# Editing a nanobody against secondary thiamine-phosphate synthase enzyme

The target is secondary thiamine-phosphate synthase enzyme from the Terrabacteria group.

Target sequence: MKSLIYRQTLHTRFETELIDITPDVLQILAESGVQTGTLFVLSLHTTTGLTVNEGLPDLEADMANTLEKLVPDHAIYRHARYLPSDGQMAVNAPSHLRGMLLGFQTFFPIEAGEMLTGSRQTIYFVELDGPQSRNFIVQILGD

Starting nanobody, numbered sequentially along the chain: QVQLQESGGGLVQAGGSLRLSCAASGNTSSTRTMGWYRQAPGKEREFVAAINRSGKTGYADSVKGRFTISRDNAKNTVYLQMNSLKPEDTAVYYCASGNYSYWGQGTQVTVSS

Computed backbone of the complex, before any changes:
């Protein structure tokens, strides 16, 4: 059984950005040569998320808007102690909490060298506090 | 309920500098990512620079090294220092906030050769 780890870097440009990383993940699987096993995707950041949804622009906008409604930017959070006008470290509590709602990993079985996904599953790396340089990991376990 | 007002545009010779300002009014915008976009006639609006609530910045490749974005949280204002201006920087420059739900009216920058 192989355990292969691939590190990837993204440069984000918007406060909230849903990035389709499916092509990157598929390329990594092909390079691995693994035929049977499991592929894991992990974000290395507490102000990002990983999620799977249908790859449609209107739905992407709805996902971003839903996160803002569930975790309003200007609600009172203990992590963010300053009024907006005072500015301080930890002003990104909404970004952390939105990341908590999405989670930071996903995984798929590998069969006959292919990642088992539904036809409408897109793997999103979700920036929640951009612009930033961000990292994610693809780990493949198998033969 | 956020209003954005740009200022600092104008006419400048190539190689010159301008500093754009974007003042935000209302209680809700000062902790969000703020950014600058530009639109030249007949072109789509394009990303120029952004700064997040912690002061982290990102730039379009075409302006990196020449433009600097900064913010003054006490004044609720974001700045774009534009150095080494080129004629291709000519555009209307727009300030935007948050998930880009709020936009300013724009300020014209014209760079003559």
């Amino acid at each position: 059984m192989k355990s292969l780890i691939y590190r990837q870097t993204l440069h984000t440009r918007f406060e909230t950005e849903l990035i389709d990383i499916t092509p990157d993940v598929l390329q990594i699987l092909a390079e691995s040569g693994v035929q049977t096993g499991t592929l894991f995707v992990l974000s290395l950041h507490t102000t990002t998320g990983l999620t799977v949804n249908e790859g449609l622009p209107d739905l992407e906008a709805d996902m971003a808007n839903t996160l803002e409604k569930l975790v309003p930017d200007h609600a009172i959070y203990r992590h963010a102690r300053y009024l907006p006008s005072d500015g301080q470290m930890a002003v990104n509590a909404p970004s952390h909490l939105r990341g908590m709602l999405l989670g930071f990993q996903t995984f798929f079985p590998i069969e006959a060298g292919e990642m088992l996904t539904g036809s409408r599953q897109t793997i999103y790396f979700v920036e929640l506090d951009g612009p930033q340089s961000r990292n994610f990991i693809v780990q493949i376990l198998g033969d | 309920q956020v209003q954005l007002q740009e200022s600092g545009g104008g006419l400048v010779q190539a190689g010159g500098s301008l500093r754009l300002s974007c003042a935000a009014s209302g209680n809700t915008s000062s902790t969000r990512t703020m950014g600058w976009y530009r639109q030249a006639p007949g072109k789509e609006r394009e990303f120029v620079a952004a700064i997040n609530r912690s002061g982290k910045t990102g730039y379009a490749d075409s302006v990196k090294g020449r433009f600097t974005i900064s913010r003054d949280n006490a004044k609720n204002t974001v700045y774009l220092q534009m150095n080494s201006l080129k004629p291709e920087d000519t555009a209307v420059y727009y300030c935007a906030s948050g998930n880009y739900s709020y936009w300013g009216q724009g300020t014209q920058v014209t760079v003559s050769s």

Every structure here, and every verdict on binding, is computed rather than measured.

## Step 1: Ser30Gly + Lys56Asn + Gly58Asn

Problem: Would swapping the starting nanobody for this variant improve predicted binding?

Solution: Yes, an improvement. In CDR2, Gly58 only grazes target Pro131, whereas Asn58 rests against Arg13 and Pro131 and hydrogen-bonds to the backbone of His11 and Thr12. Binder position 56 loosens its contact with target Gln132, and Gly30 contributes little contact. Asn58 is a plausible source of the gain, but the edits come together and the pose shifts. This variant becomes the parent sequence.

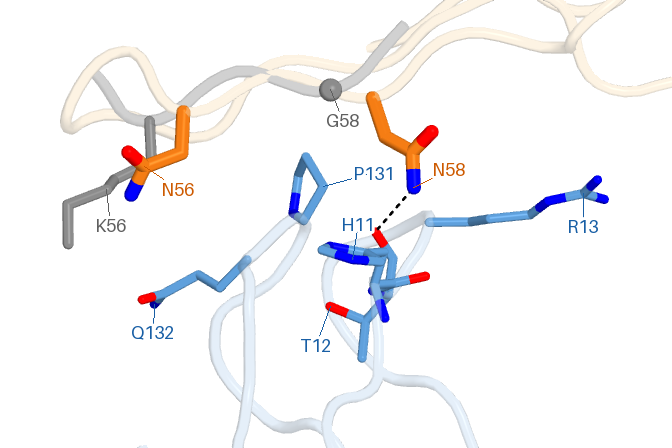
Gly58Asn and Lys56Asn, with old side chains gray and new ones orange, beside target His11, Thr12, Arg13, Pro131 and Gln132 in blue. Dashes in these pictures mark polar contacts in a single prediction; some don't hold up in repeat predictions, and the text doesn't count them.

## Step 2: Arg32Phe + Ser54Arg + Ser97Ala

Problem: Which direction does predicted affinity move with these edits?

Solution: Sharply downward. In CDR1, Arg32 forms salt bridges with target Glu15, Asp73 and Asp129, which phenylalanine cannot do. That is the likeliest cause, since both serines are peripheral, but the variant cannot be placed reliably.

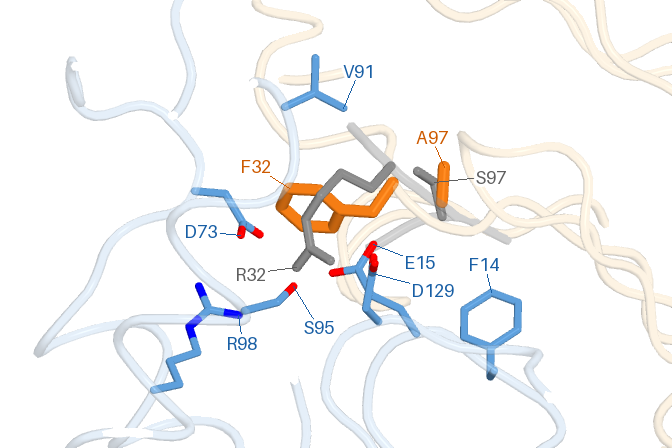
Arg32Phe and Ser97Ala, laid onto the earlier pose, near target Phe14, Glu15, Asp73 and Asp129.

## Step 3: Thr28Ile + Ser29Arg + Thr31Ile

Problem: Are these CDR1 edits predicted to be beneficial, detrimental or neutral?

Solution: Beneficial. Where Ser29 only brushes target His74, Arg29 hydrogen-bonds to its backbone and lies against Ile76. Both isoleucines lightly touch target Met89, a hydrophobic partner the threonines do not engage. The pose shifts, rearranging contacts around target Phe14, and no single edit can take the credit. All three enter the parent sequence.

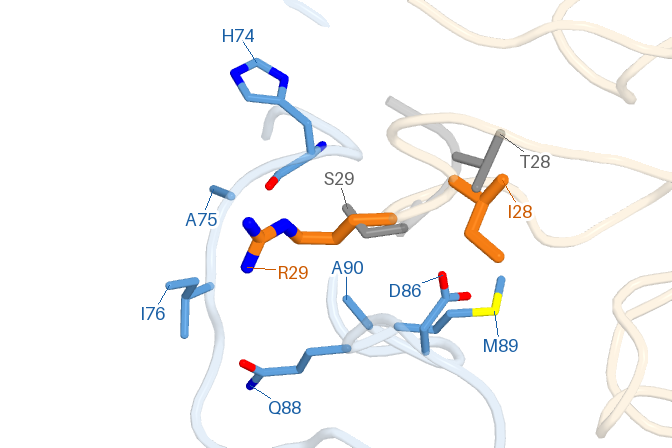
Ser29Arg and Thr28Ile with target His74, Ile76, Gln88 and Met89.

## Step 4: Asn56Lys

Problem: Is predicted binding preserved, improved or reduced following Asn56Lys?

Solution: Greatly reduced. Asn56 now sits against target Gln132, and restoring lysine leaves no dependable pose. Lysine meets that same residue in the starting design, so its effect probably depends on the surrounding edits.

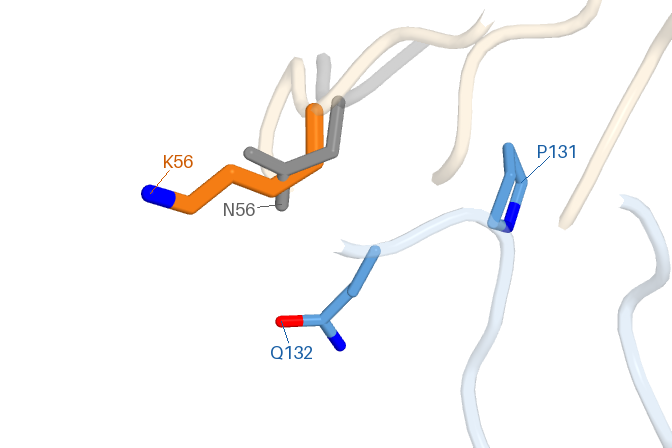
Asn56Lys beside target Pro131 and Gln132.

## Step 5: Asn99Asp

Problem: Is Asn99Asp expected to make a better or a worse binder?

Solution: A much worse binder. In CDR3, Asn99 skims target Glu15 and Asp73. Aspartate has a similar shape but a negative charge, so repulsion is a reasonable inference, although the variant's placement is uncertain.

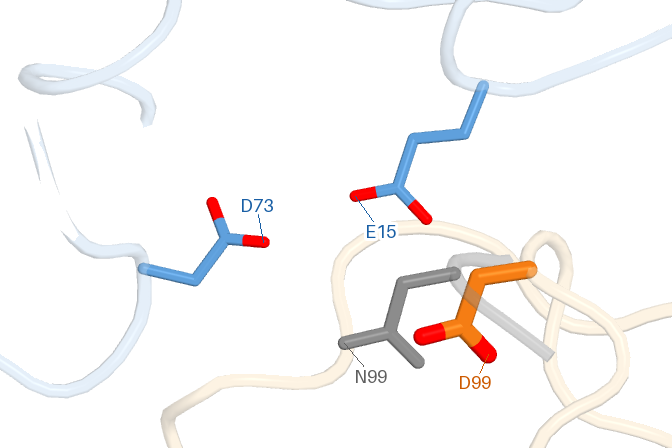
Asn99Asp beside target Glu15 and Asp73.

## Step 6: Ser101Lys

Problem: How would modelled binding shift if the binder took on Ser101Lys?

Solution: It would likely weaken greatly. Ser101 in CDR3 has no stable partner, while Lys101 forms a salt bridge with target Glu68, and binder Tyr100 settles against target Phe14. These added contacts do not explain the loss.

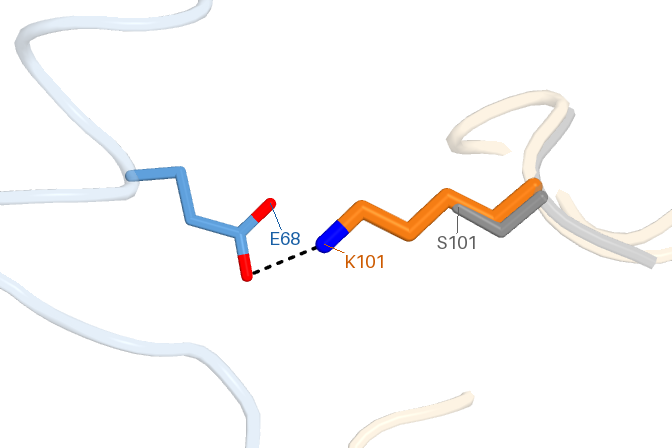
Ser101Lys with target Glu68.

## Step 7: Ile28Thr + Asn58Glu + Gly98Tyr

Problem: Would trading the parent sequence for this variant improve predicted binding?

Solution: No, a major setback. No trustworthy pose emerges. The edits replace Asn58, which hydrogen-bonds to the backbone of target Thr12, add bulk near target Glu15 and remove hydrophobic surface near Met89. Any of these could contribute.

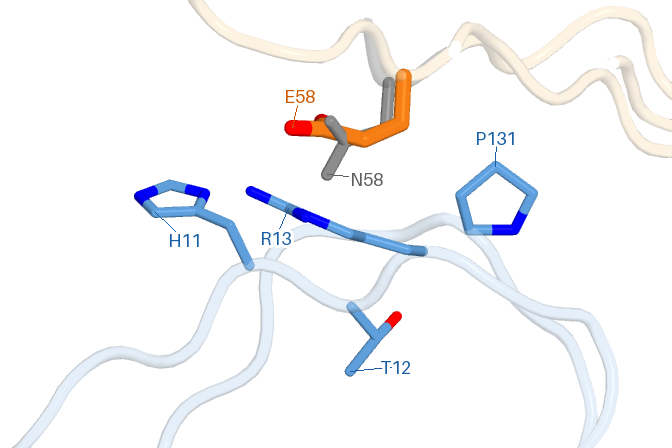
Asn58Glu with target His11, Thr12, Arg13 and Pro131.

## Step 8: Arg29Lys + Asn52Ser + Tyr100Asp

Problem: Which way do these edits move computed affinity?

Solution: Far downward. In CDR2, Asn52 hydrogen-bonds to the backbone of target Asp129 and Pro131, and serine may be too short to do so. The other edits alter contacts with target His74 and Phe14, and with the pose unresolved, the cause stays open.

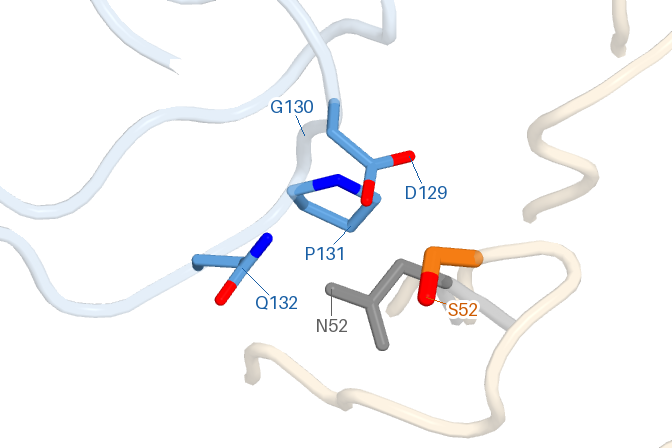
Asn52Ser beside target Asp129, Gly130 and Pro131.

## Step 9: Ala50Leu + Asn56Gly + Gly98Ser

Problem: Which label fits the prediction here: beneficial, detrimental or neutral?

Solution: Strongly detrimental. Leu50 keeps target Pro131 and reaches Phe14, and Ser98 hydrogen-bonds to target Glu15. However, Gly56 gives up target Gln132, and binder Phe47 loses target Phe14. The losses may outweigh the gains, though the edits cannot be separated.

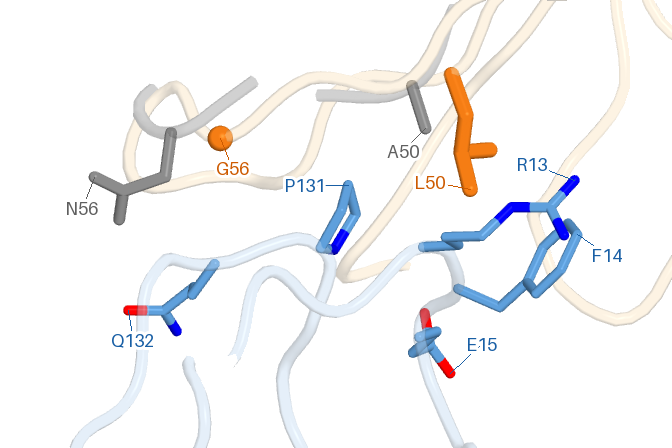
Ala50Leu and Asn56Gly with target Phe14, Pro131 and Gln132.

## Step 10: Arg32Lys + Ala50Thr + Asn56Arg

Problem: Do these edits preserve, improve or reduce predicted binding?

Solution: They reduce it severely. They alter the binder's partners for the target's acidic cluster (Glu15, Asp73 and Asp129), for Pro131 and for Gln132, respectively. Without a credible pose, no one edit can be blamed.

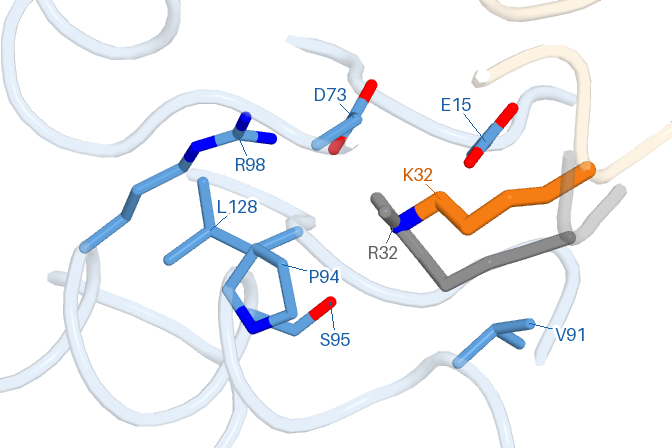
Arg32Lys among target Glu15, Asp73, Val91 and Arg98.

## Step 11: Arg32Lys

Problem: Does Arg32Lys alone give a better or a worse predicted binder?

Solution: A far worse one. Lysine keeps the salt bridge to target Asp73 but loses those to Glu15 and Asp129, along with the Val91 contact. The pose shifts, and binder Asn56 leaves target Gln132. Charge alone seems insufficient: arginine's broad guanidinium group can probably span acidic side chains that lysine's amine cannot.

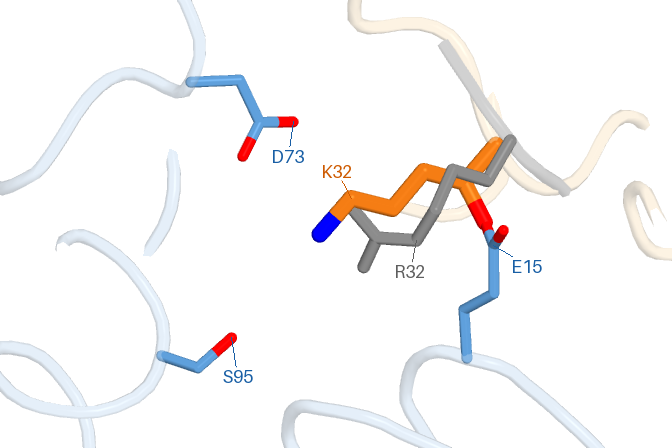
Arg32Lys, with the old binder laid onto the new pose, near target Glu15, Asp73 and Ser95.

## Step 12: Arg29Gly + Arg32Glu + Asn56Gly

Problem: How would computed binding respond to these edits?

Solution: It would likely weaken drastically. The variant finds no convincing placement. Glu32 would face the target's acidic cluster, suggesting repulsion, while the glycines remove side chains that meet target Ile76 and Gln132.

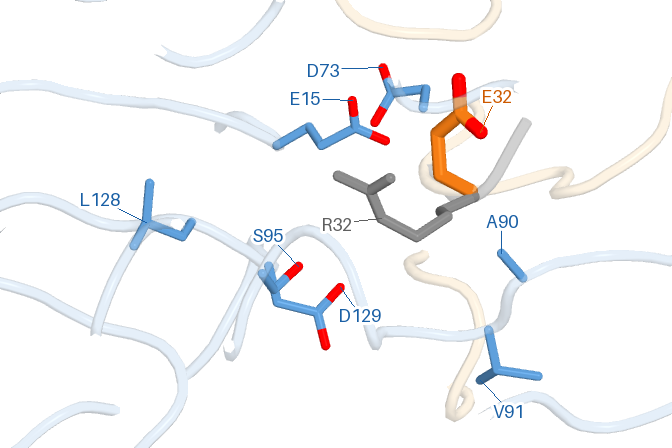
Arg32Glu, laid onto the earlier pose, near target Glu15, Asp73 and Asp129.

## Step 13: Arg29Thr + Ile51Arg + Asn52Leu

Problem: Is this variant predicted to improve on the parent sequence?

Solution: No, a large setback. Leu52 lacks asparagine's hydrogen-bonding amide, Arg51 brings charge near target Pro131, and Thr29 may fall short of target Ile76. These remain possible causes, since the pose is uncertain.

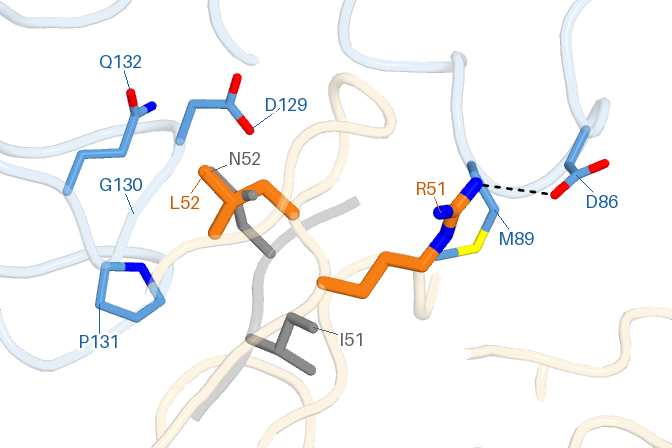
Asn52Leu and Ile51Arg with target Met89, Asp129, Gly130 and Pro131.

## Step 14: Ile31Phe + Ile51Val + Thr57Ile

Problem: Where does predicted affinity go with these edits?

Solution: Steeply downward. Phe31 only grazes target Met89 and Val91, while binder positions 51 and 57 lose their light touch on target Pro131. In the shifted pose, binder Arg53 gains salt bridges to target Glu15 and Asp73, but Arg32 loses target Asp129 and Val91, and Phe47 loses target Phe14. Disturbing Arg32 may be part of the cost.

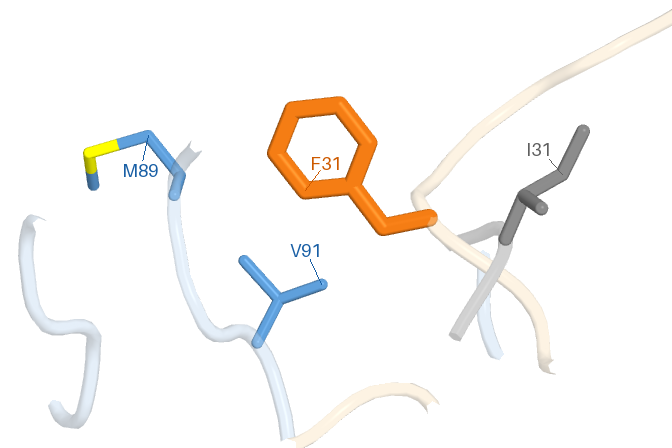
Ile31Phe beside target Met89 and Val91.

## Step 15: Gly30Tyr + Gly98Lys + Asn99Arg

Problem: Beneficial, detrimental or neutral: what is the prediction?

Solution: Heavily detrimental. All three positions lie near target Glu15 or Asp73, where positive charge might seem welcome, yet no reliable complex results. Replacing glycines with large residues may crowd the interface or distort the loops.

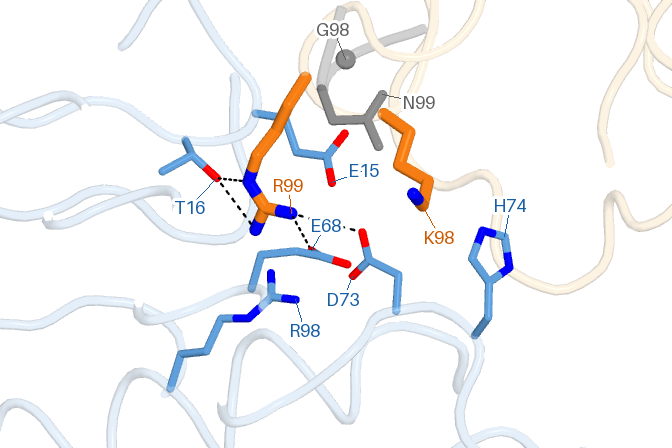
Asn99Arg and Gly98Lys near target Glu15, Glu68 and Asp73.

## Step 16: Tyr100Arg

Problem: Is modelled binding preserved, improved or reduced following Tyr100Arg?

Solution: Improved. Either side chain at this CDR3 position only brushes target Phe14. The new contacts arise in the binder's framework, where Ala24 meets target Met89 and Asn76 hydrogen-bonds to the backbone of target Gln88. The benefit may therefore be indirect. The edit is kept.

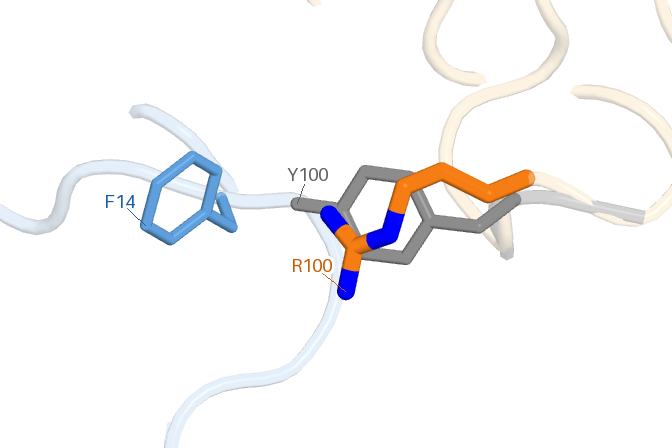
Tyr100Arg beside target Phe14.

## What this target wants from a binder

The best design comes from step 16 and carries Thr28Ile + Ser29Arg + Ser30Gly + Thr31Ile + Lys56Asn + Gly58Asn + Tyr100Arg. It is predicted to bind far better than the start, with a confidently modelled interface.

Final sequence: QVQLQESGGGLVQAGGSLRLSCAASGNIRGIRTMGWYRQAPGKEREFVAAINRSGNTNYADSVKGRFTISRDNAKNTVYLQMNSLKPEDTAVYYCASGNRSYWGQGTQVTVSS

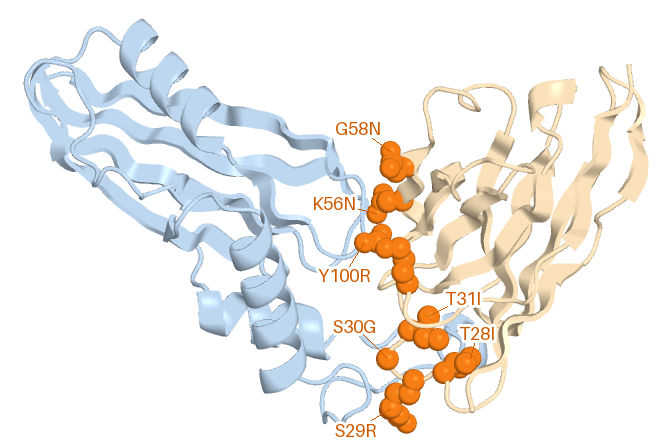
The whole final complex, with the target pale blue, the binder pale orange and side chains that differ from the start as orange spheres.

The predictions most clearly favor arginine at binder position 32, bridging target Glu15, Asp73 and Asp129. Nearby, binder Thr33 hydrogen-bonds to target Glu15 and Gly130, and Arg53 pairs with target Asp129, though neither position is tested.

In CDR2 they favor compact residues along target Asp129 to Gln132: Ala50 and asparagines at 52, 56 and 58, with Asn52 bonding to the target's backbone. Hydrophobic side chains suit target Met89, which meets binder Ala24, Ile28, Ile31 and Met34, and target Phe14, which meets binder Phe47. Arginine is preferred to tyrosine at binder position 100.

They disfavor replacing Arg32, even with lysine, and, in the backgrounds tested, lysine at binder position 56 or 101 and aspartate at 99. Variants replacing Asn52 or Gly98 also fare badly, though always alongside other edits. Overall, the predictions favor preserving this network over simply adding another salt bridge or hydrogen bond.